A minibinder against a nematode protein-disulfide reductase

The surface this binder covers is a patch of helices and loops on a nematode protein-disulfide reductase, with a pair of prolines in the middle and arginines to either side. The binder is a helical protein of 76 residues, and the target shown may be one domain of a larger protein. All structures and binding effects here come from computation, and none is an experimental result.

Target sequence: MAEKLKGKTLMKVANGQSSKVNASEHLKNKVVALYFSAHWCPPCRSFTPVLKDFYEEVGDKDFEVIFVSFDRSEADLATYLNEAHGDWCYLPFGDPLIRELSELYNVQGIPALVVINPAGEVVTNNGRAEVMGQMSIPPSEVLKKWKADCGI

Starting binder sequence: GPRELAGRLFGQLLDSKDVELLRETVRFLAEEFRKVGDLESLVKILEEYAEYYSYYNKEFSEVFKEFVEEFKRELQ

Here is the predicted structure of the unmutated complex.
């Protein structure tokens, strides 16, 4: 449910700098992918660059990624962002939403990419596999399907 | 490169329980790393996955550990 994000502040990366954005305004009418990940996780480190390429190809007009970090320190989160992540959103270290979202969406392992509609309902729990399939299905077609499933 | 290939192939196995496919994948990757003289990098990668899987799939973790020991002996 998008209610957990309503009125919250997200961090947004641009050119190596983070700034605050209002979640309700920034996510309005977008497909949102919740990316549960951590720097200590080898398959996460392998997947993050693939997700970055996907994000850069489709752009952020109708799509946003929110990195939900399972890193164990603010320094580890920052290192991971700087080394591998795209210019998307993230929750700051220590944000109670990290646990709340992982529980709400029943995340049992990482990397996980949970795609939600503007109401916070799950469009797919298999976003990682759908992104990994971009050799067979172009990223623009994947996003088009997610938008249709979102009703946007 | 072999590092990117390892990431892709192990990523495809993330939700798998197919131990024989895992063994075949590791053996395939070992040949790719040998071609560039860098089996040591594969050993480090396998050690990381062994630790990762120790929390999620102990059978996979043990397979990774077996290959680590095998390849360390080869590198002696």
């Amino acid at each position: 449910m998008a209610e957990k994000l309503k009125g919250k502040t997200l961090m947004k990366v641009a050119n190596g700098q983070s700034s605050k954005v209002n979640a309700s305004e920034h996510l309005k009418n977008k497909v949102v992918a919740l990316y549960f990940s951590a720097h200590w996780c080898p398959p996460c480190r392998s997947f993050t660059p693939v997700l970055k390429d996907f994000y850069e190809e489709v752009g952020d007009k109708d799509f946003e990624v929110i990195f939900v970090s399972f890193d164990r320190s603010e320094a580890d989160l920052a290192t991971y962002l700087n080394e591998a992540h795209g210019d998307w959103c993230y929750l700051p270290f220590g944000d109670p939403l990290i646990r709340e979202l992982s529980e709400l969406y029943n995340v049992q392992g990482i990397p996980a990419l949970v795609v939600i509609n503007p109401a916070g309902e799950v469009v797919t729990n298999n976003g990682r596999a759908e992104v990994m399939g971009q050799m067979s299905i172009p990223p623009s077609e994947v996003l088009k399907k997610w938008k249709a499933d979102c009703g946007i | 490169g072999p590092r990117e290939l390892a990431g892709r192939l192990f990523g495809q196995l993330l939700d798998s329980k197919d131990v024989e496919l895992l063994r075949e994948t590791v053996r395939f990757l070992a040949e790719e790393f040998r071609k560039v003289g860098d089996l040591e990098s594969l050993v480090k990668i396998l050690e990381e996955y062994a630790e990762y899987y120790s929390y999620y799939n102990k059978e996979f973790s043990e397979v990774f550990k077996e290959f680590v020991e095998e390849f360390k002996r080869e590198l002696q």

At the start, the binder's first helix offers L14 to the target's P43, P111 and R128. That arginine also forms a hydrogen bond with the backbone of binder G11 and a salt bridge with binder D15, in the following loop. From the binder's third helix, Y49 and Y52 rest on target P42 and P43, Y52 hydrogen-bonds to the backbone of target I110, and E48 pairs with target R45. Each round alters the reference, meaning the best design so far, and is compared with it.

Round 1. Is the variant with L14M and Y49E worth pursuing for binding?

Prediction: No, it is expected to bind worse. In the reference, binder L14 and Y49 meet at target P43, one from each helix. With a flexible methionine and a charged glutamate in their places, the model cannot position the binder reliably. Glutamate seems a poor cover for nonpolar proline rings, but this round cannot separate the two changes.

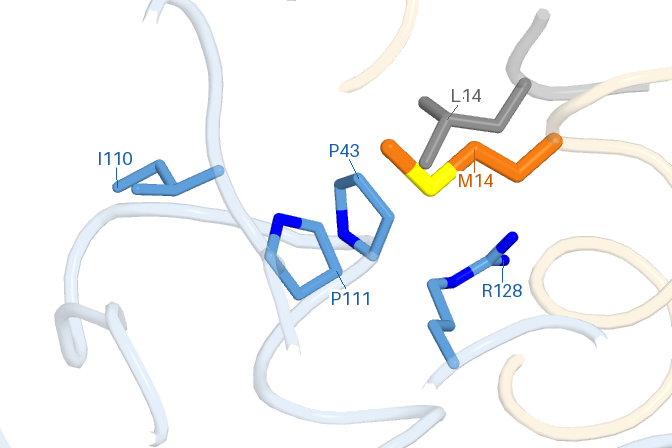
L14M beside target P43, I110, P111 and R128, with the old side chain in gray, the new one in orange and the target's residues in blue. Throughout, dashed lines are the polar contacts of just the one model drawn; the text follows the consensus of the predictions, so the two can differ.

Round 2. Is L14Q together with E48I neutral as far as binding goes?

Prediction: No, the pair is predicted to be detrimental. Glutamine brings a polar amide to the spot where leucine touched target P43, P111 and R128, and isoleucine has no charge to offer target R45. No dependable arrangement of the complex emerges, and either change could be responsible.

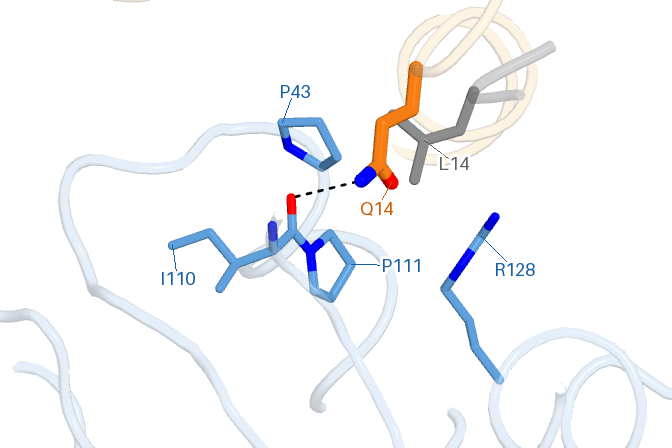
L14Q with target P43, I110, P111 and R128.

Round 3. Does S61E leave the target bound more firmly than the reference does?

Prediction: No, about as firmly in the model. Position 61 is in the binder's fourth helix, and neither serine nor glutamate makes lasting contact with the target. The added charge apparently has nothing to act on, and the reference keeps its serine.

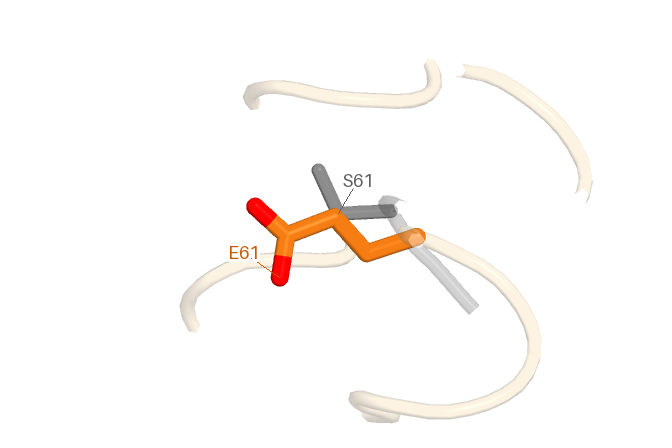
S61E, with no target residue near enough to draw.

Round 4. Is the Y52R variant worth pursuing?

Prediction: No, its computed binding is worse. Binder Y52 lays its ring against target P42 and P43 while hydrogen-bonding to the backbone of I110. Arginine can donate hydrogen bonds too, but it lacks the aromatic ring and brings a positive charge close to target R45. That may be why the variant's placement becomes uncertain.

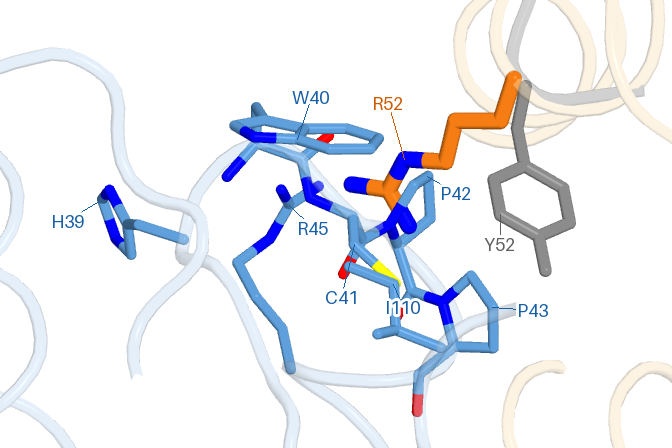
Y52R laid onto the earlier design's pose, with target W40, C41, P42, P43, R45 and I110.

Round 5. Is Y55L a neutral change for binding?

Prediction: No, it is predicted to be beneficial. The tyrosine at this position in the binder's third helix has no consistent partner on the target, whereas leucine settles against target W40. The shorter, branched side chain probably fits the tryptophan's broad face more easily, extending the nonpolar interface. Y55L is carried forward in the new reference.

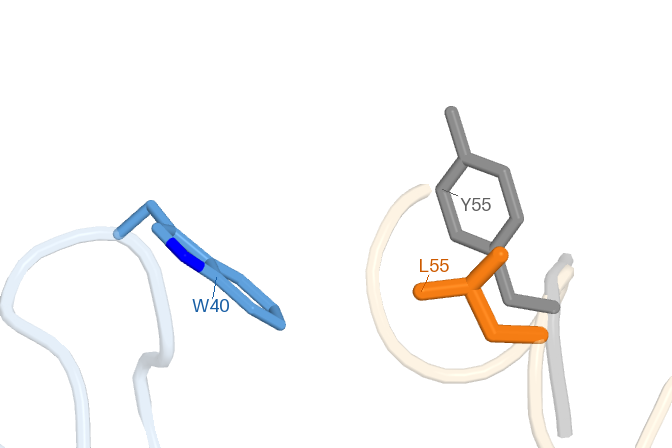
Y55L next to target W40.

Round 6. Do E48R and Y52A together give a firmer hold on the target?

Prediction: No, the modelled hold is far weaker. In the current reference, binder Y52 touches target C41 as well as P42 and P43, and bonds to the I110 backbone. Alanine can replace neither the ring nor the hydroxyl. Meanwhile, arginine at 48 sets a positive charge opposite target R45, where there was a salt bridge. The model finds no convincing fit, and both changes plausibly contribute.

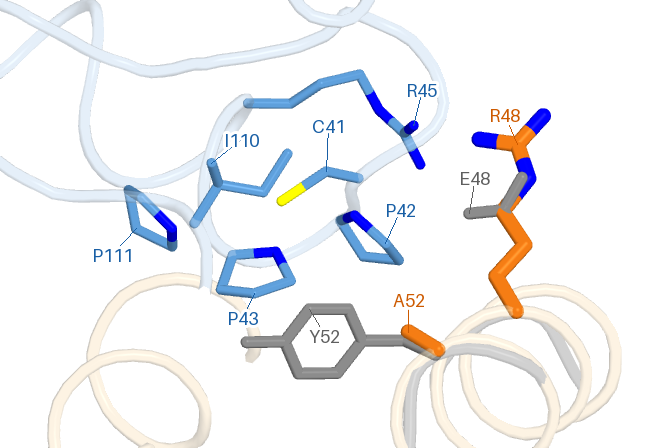
Y52A and E48R laid onto the earlier design's pose, with target C41, P42, P43, R45, I110 and P111.

Round 7. Is L14Y worth pursuing for binding?

Prediction: No, it is expected to bind worse. Leucine sits among target P43, P111 and R128, and with tyrosine there the binder has no well-defined position. A long, rigid ring with a polar tip may be the wrong shape for that space.

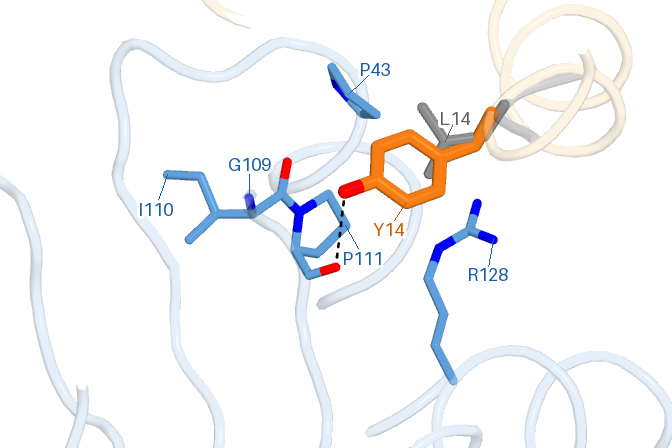
L14Y with target P43, G109, I110, P111 and R128.

Round 8. Is Y56Q neutral as far as binding goes?

Prediction: No, the model finds it detrimental. In the reference, Y56 of the binder's third helix lies against target G109, and glutamine does not maintain that contact. Glycine leaves the loop's backbone exposed, and a flat ring probably covers it better than a flexible polar chain does.

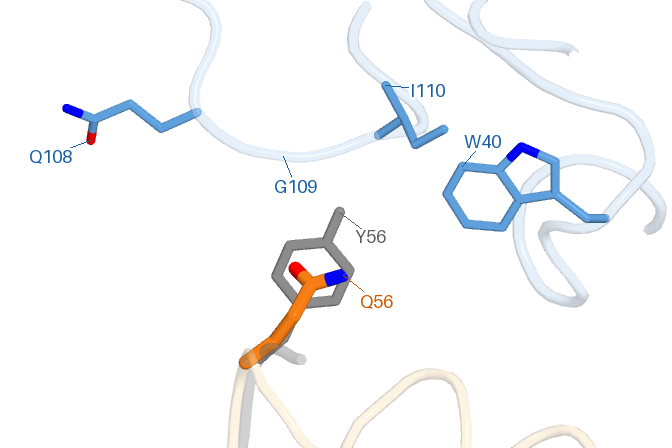
Y56Q with target W40, Q108, G109 and I110.

Round 9. Does Y49S leave the target bound more firmly than the reference does?

Prediction: No, much less firmly, by the calculation. Serine keeps a hydroxyl but gives up the ring that covered target P42 and P43, and the binder can no longer be placed with confidence. This suggests that the tyrosine's nonpolar surface is a large part of its value.

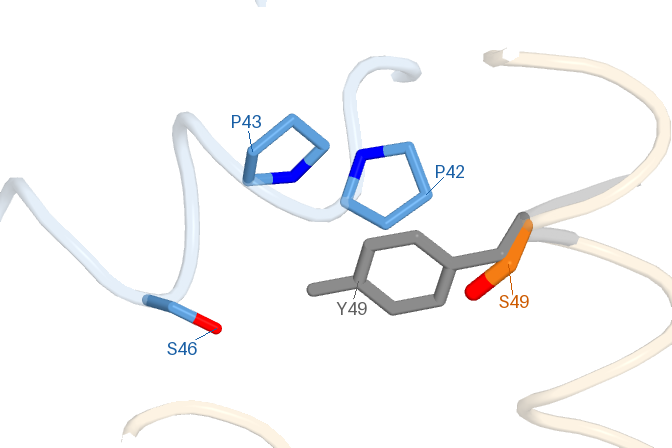
Y49S laid onto the earlier design's pose, with target P42, P43 and S46.

Round 10. Is the Y49W variant worth pursuing?

Prediction: No, it is predicted to bind worse. Tryptophan offers an even larger ring system to target P42 and P43, yet how this variant sits on the target is unclear. Being aromatic is apparently not enough, and tyrosine's size and shape may matter too.

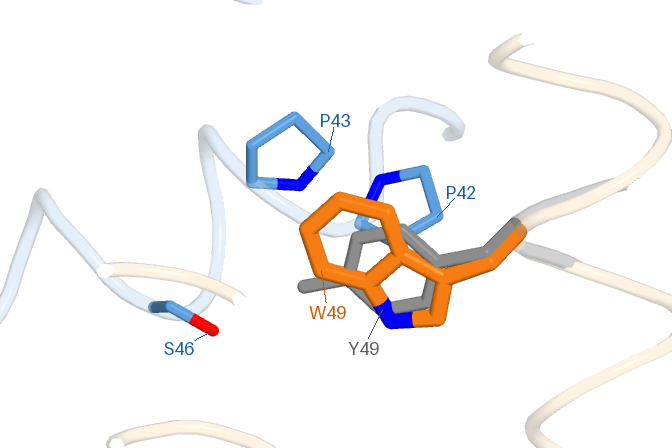
Y49W with target P42, P43 and S46.

Round 11. Is L14Q on its own a neutral change?

Prediction: No, it is detrimental to computed binding. Glutamine still reaches target P111 and R128, but it loses leucine's contact with P43. A polar side chain is probably a poorer partner for that proline. The change from round 2 is thus unfavorable even with binder E48 intact.

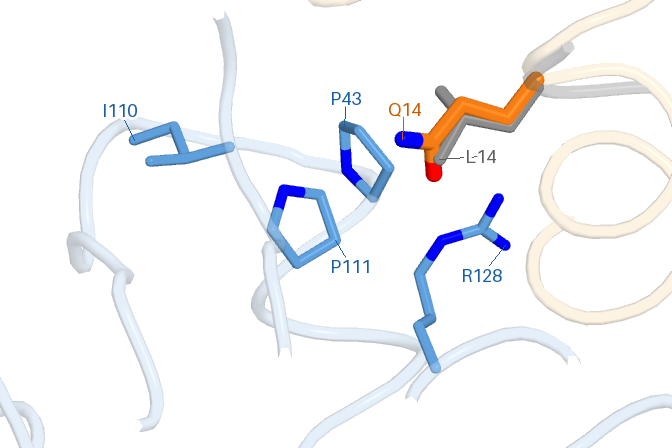
L14Q with target P43, I110, P111 and R128.

Round 12. With L42F and K58E, is the target bound more firmly than by the reference?

Prediction: Yes, more firmly in the model. Binder position 42 lies in the third helix and 58 in the fourth, and neither has a persistent contact with the target before or after. The contacts therefore do not explain the gain. An effect on the binder's own packing or charge is possible, but neither change can be credited alone. Both join the reference.

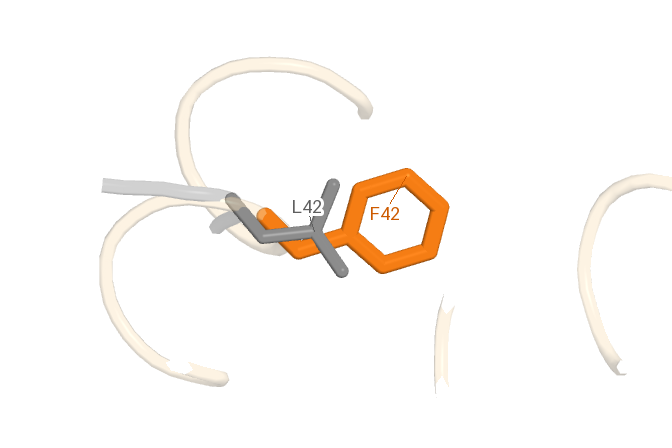
The binder's L42F, with no target residue near enough to draw.

Round 13. Is Y49K worth pursuing for binding?

Prediction: No, it is expected to bind far worse. Lysine replaces the ring over target P42 and P43 with a slender, charged chain, and the model offers no trustworthy placement. Like serine, it probably cannot supply the broad, snug surface that tyrosine gives the prolines.

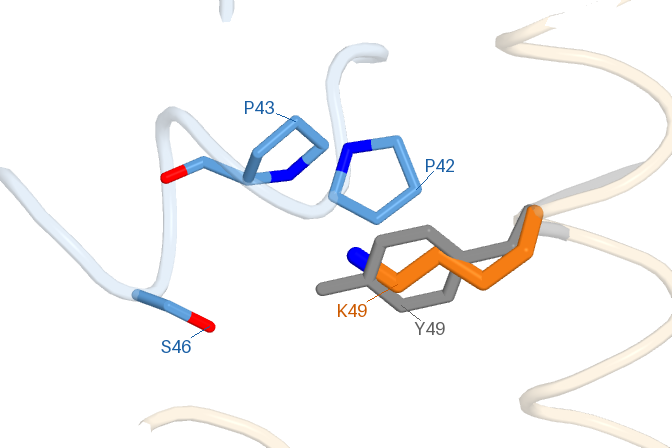
Y49K laid onto the earlier design's pose, with target P42, P43 and S46.

Round 14. Is L14M alone neutral as far as binding goes?

Prediction: No, it is predicted to be detrimental. Methionine touches target P43, P111 and R128 just as leucine does, so the list of partners does not account for the loss. Leucine's branched shape may fill the space more closely, or methionine may pay more for being held still.

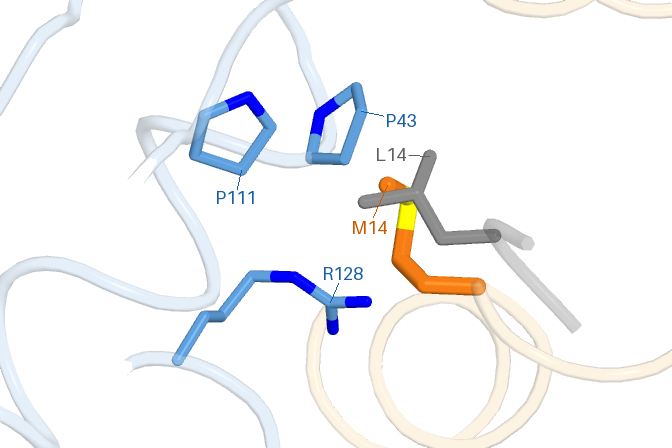
L14M with target P43, P111 and R128.

Round 15. Does G11L leave the target bound more firmly than the reference does?

Prediction: Yes, far more firmly, by the calculation. Glycine at this position in the binder's first helix offers only a backbone hydrogen bond to target R128. That bond is no longer seen with leucine, whose side chain instead nestles against target P43, S46, F47 and M132. It appears to fill a largely nonpolar hollow that glycine left empty, and leucine also generally favors a helix more than glycine does. G11L enters the reference.

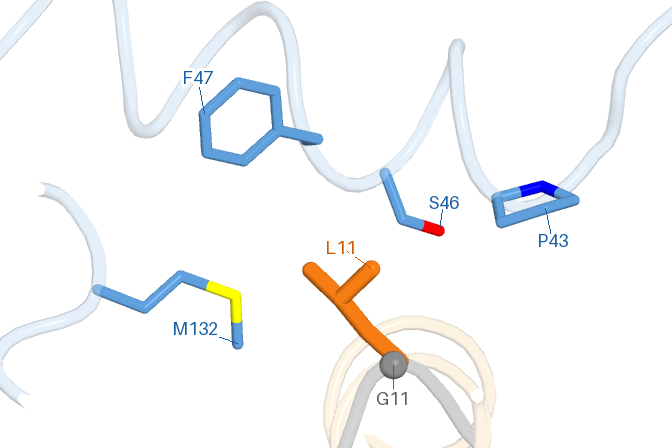
G11L with target P43, S46, F47 and M132.

Round 16. Is the variant with D15E and Y56A worth pursuing?

Prediction: No, its modelled binding is worse. Glutamate at binder position 15 preserves the salt bridge with target R128. Alanine at 56 loses the contact with target G109, and the neighboring binder L55 also parts from target W40. Together with round 8, this points toward the missing tyrosine, which may help seat this end of the helix, although D15E is not tested alone.

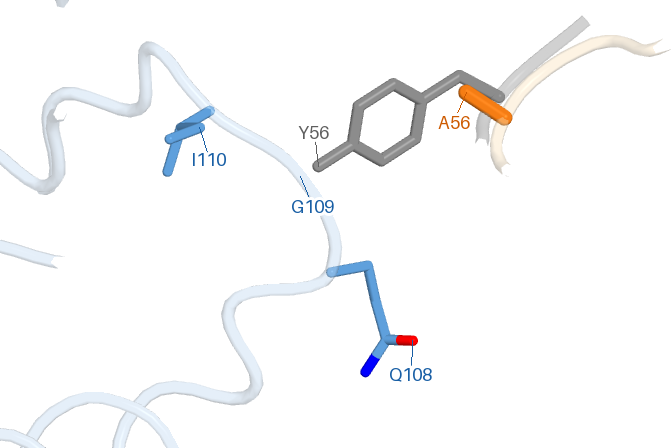
Y56A with target Q108, G109 and I110.

Round 17. Is E48D a neutral change for binding?

Prediction: Yes, it is predicted to be about neutral. Aspartate is one carbon shorter than glutamate but still forms the salt bridge with target R45. The long, flexible arginine can presumably accommodate either acid. The reference keeps E48.

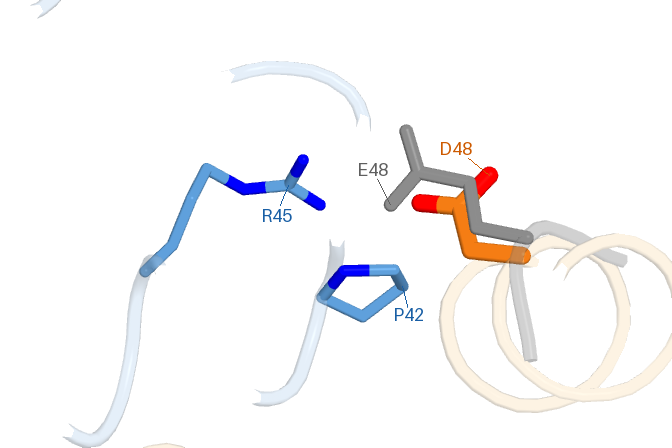
E48D with target P42 and R45.

Round 18. Do L14F and E48L together give a firmer hold on the target?

Prediction: No, the computed hold is weaker. Phenylalanine retains leucine's contacts with target P43, P111 and R128 and also reaches I110. Leucine at 48 gives up the salt bridge with target R45 and only grazes P42. The lost charge pair is a plausible cause, but every other replacement of binder L14 also fares worse, so the phenylalanine may share the blame.

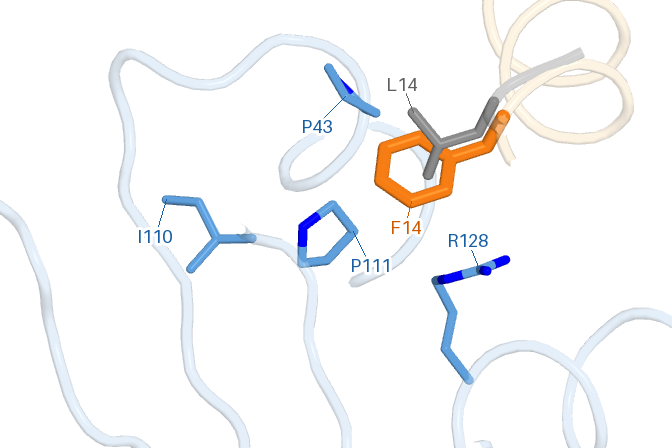
L14F with target P43, I110, P111 and R128.

The best design overall is the one from round 15, carrying G11L, L42F, Y55L and K58E. It is predicted to bind far better than the starting design, and its interface is modelled with confidence.

Final binder sequence: GPRELAGRLFLQLLDSKDVELLRETVRFLAEEFRKVGDLESFVKILEEYAEYYSLYNEEFSEVFKEFVEEFKRELQ

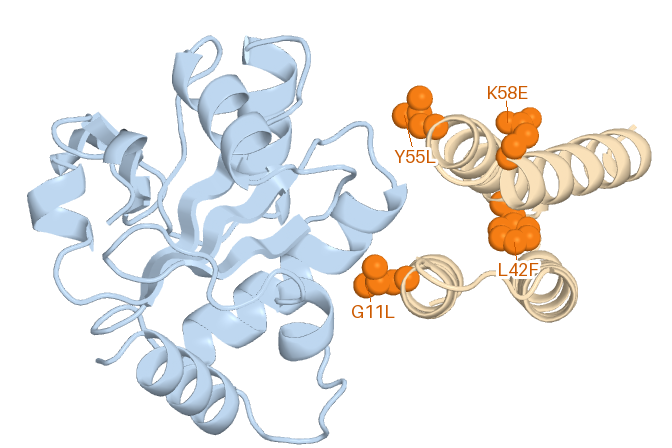
The whole final complex, with the target in pale blue, the binder in pale orange and the side chains that differ from the start as orange spheres.

What does this target want from a binder? The predictions favor closely fitted nonpolar cover on and around its P42 and P43. From the binder's first helix, that means leucine at 11, reaching target F47 and M132, and leucine at 14, between target P43, P111 and R128. From the third helix, it means tyrosines at 49 and 52 over the prolines, with Y52 also bonding to the target's I110 backbone, then leucine at 55 against target W40 and tyrosine at 56 against target G109.

The favored design also pairs an acid with each flanking arginine. Glutamate and aspartate serve about equally at binder position 48, opposite target R45, and D15 meets target R128, though the worth of neither salt bridge is isolated. Binder F42 and E58 are favored as a pair, for reasons the interface does not reveal.

The predictions argue against leaving glycine at binder position 11 and against trading the tyrosines at 49, 52 and 56 for small, polar or charged side chains. They also discourage assuming that a larger or similar residue will do, since tryptophan at 49 and tyrosine or methionine at 14 all lower predicted binding.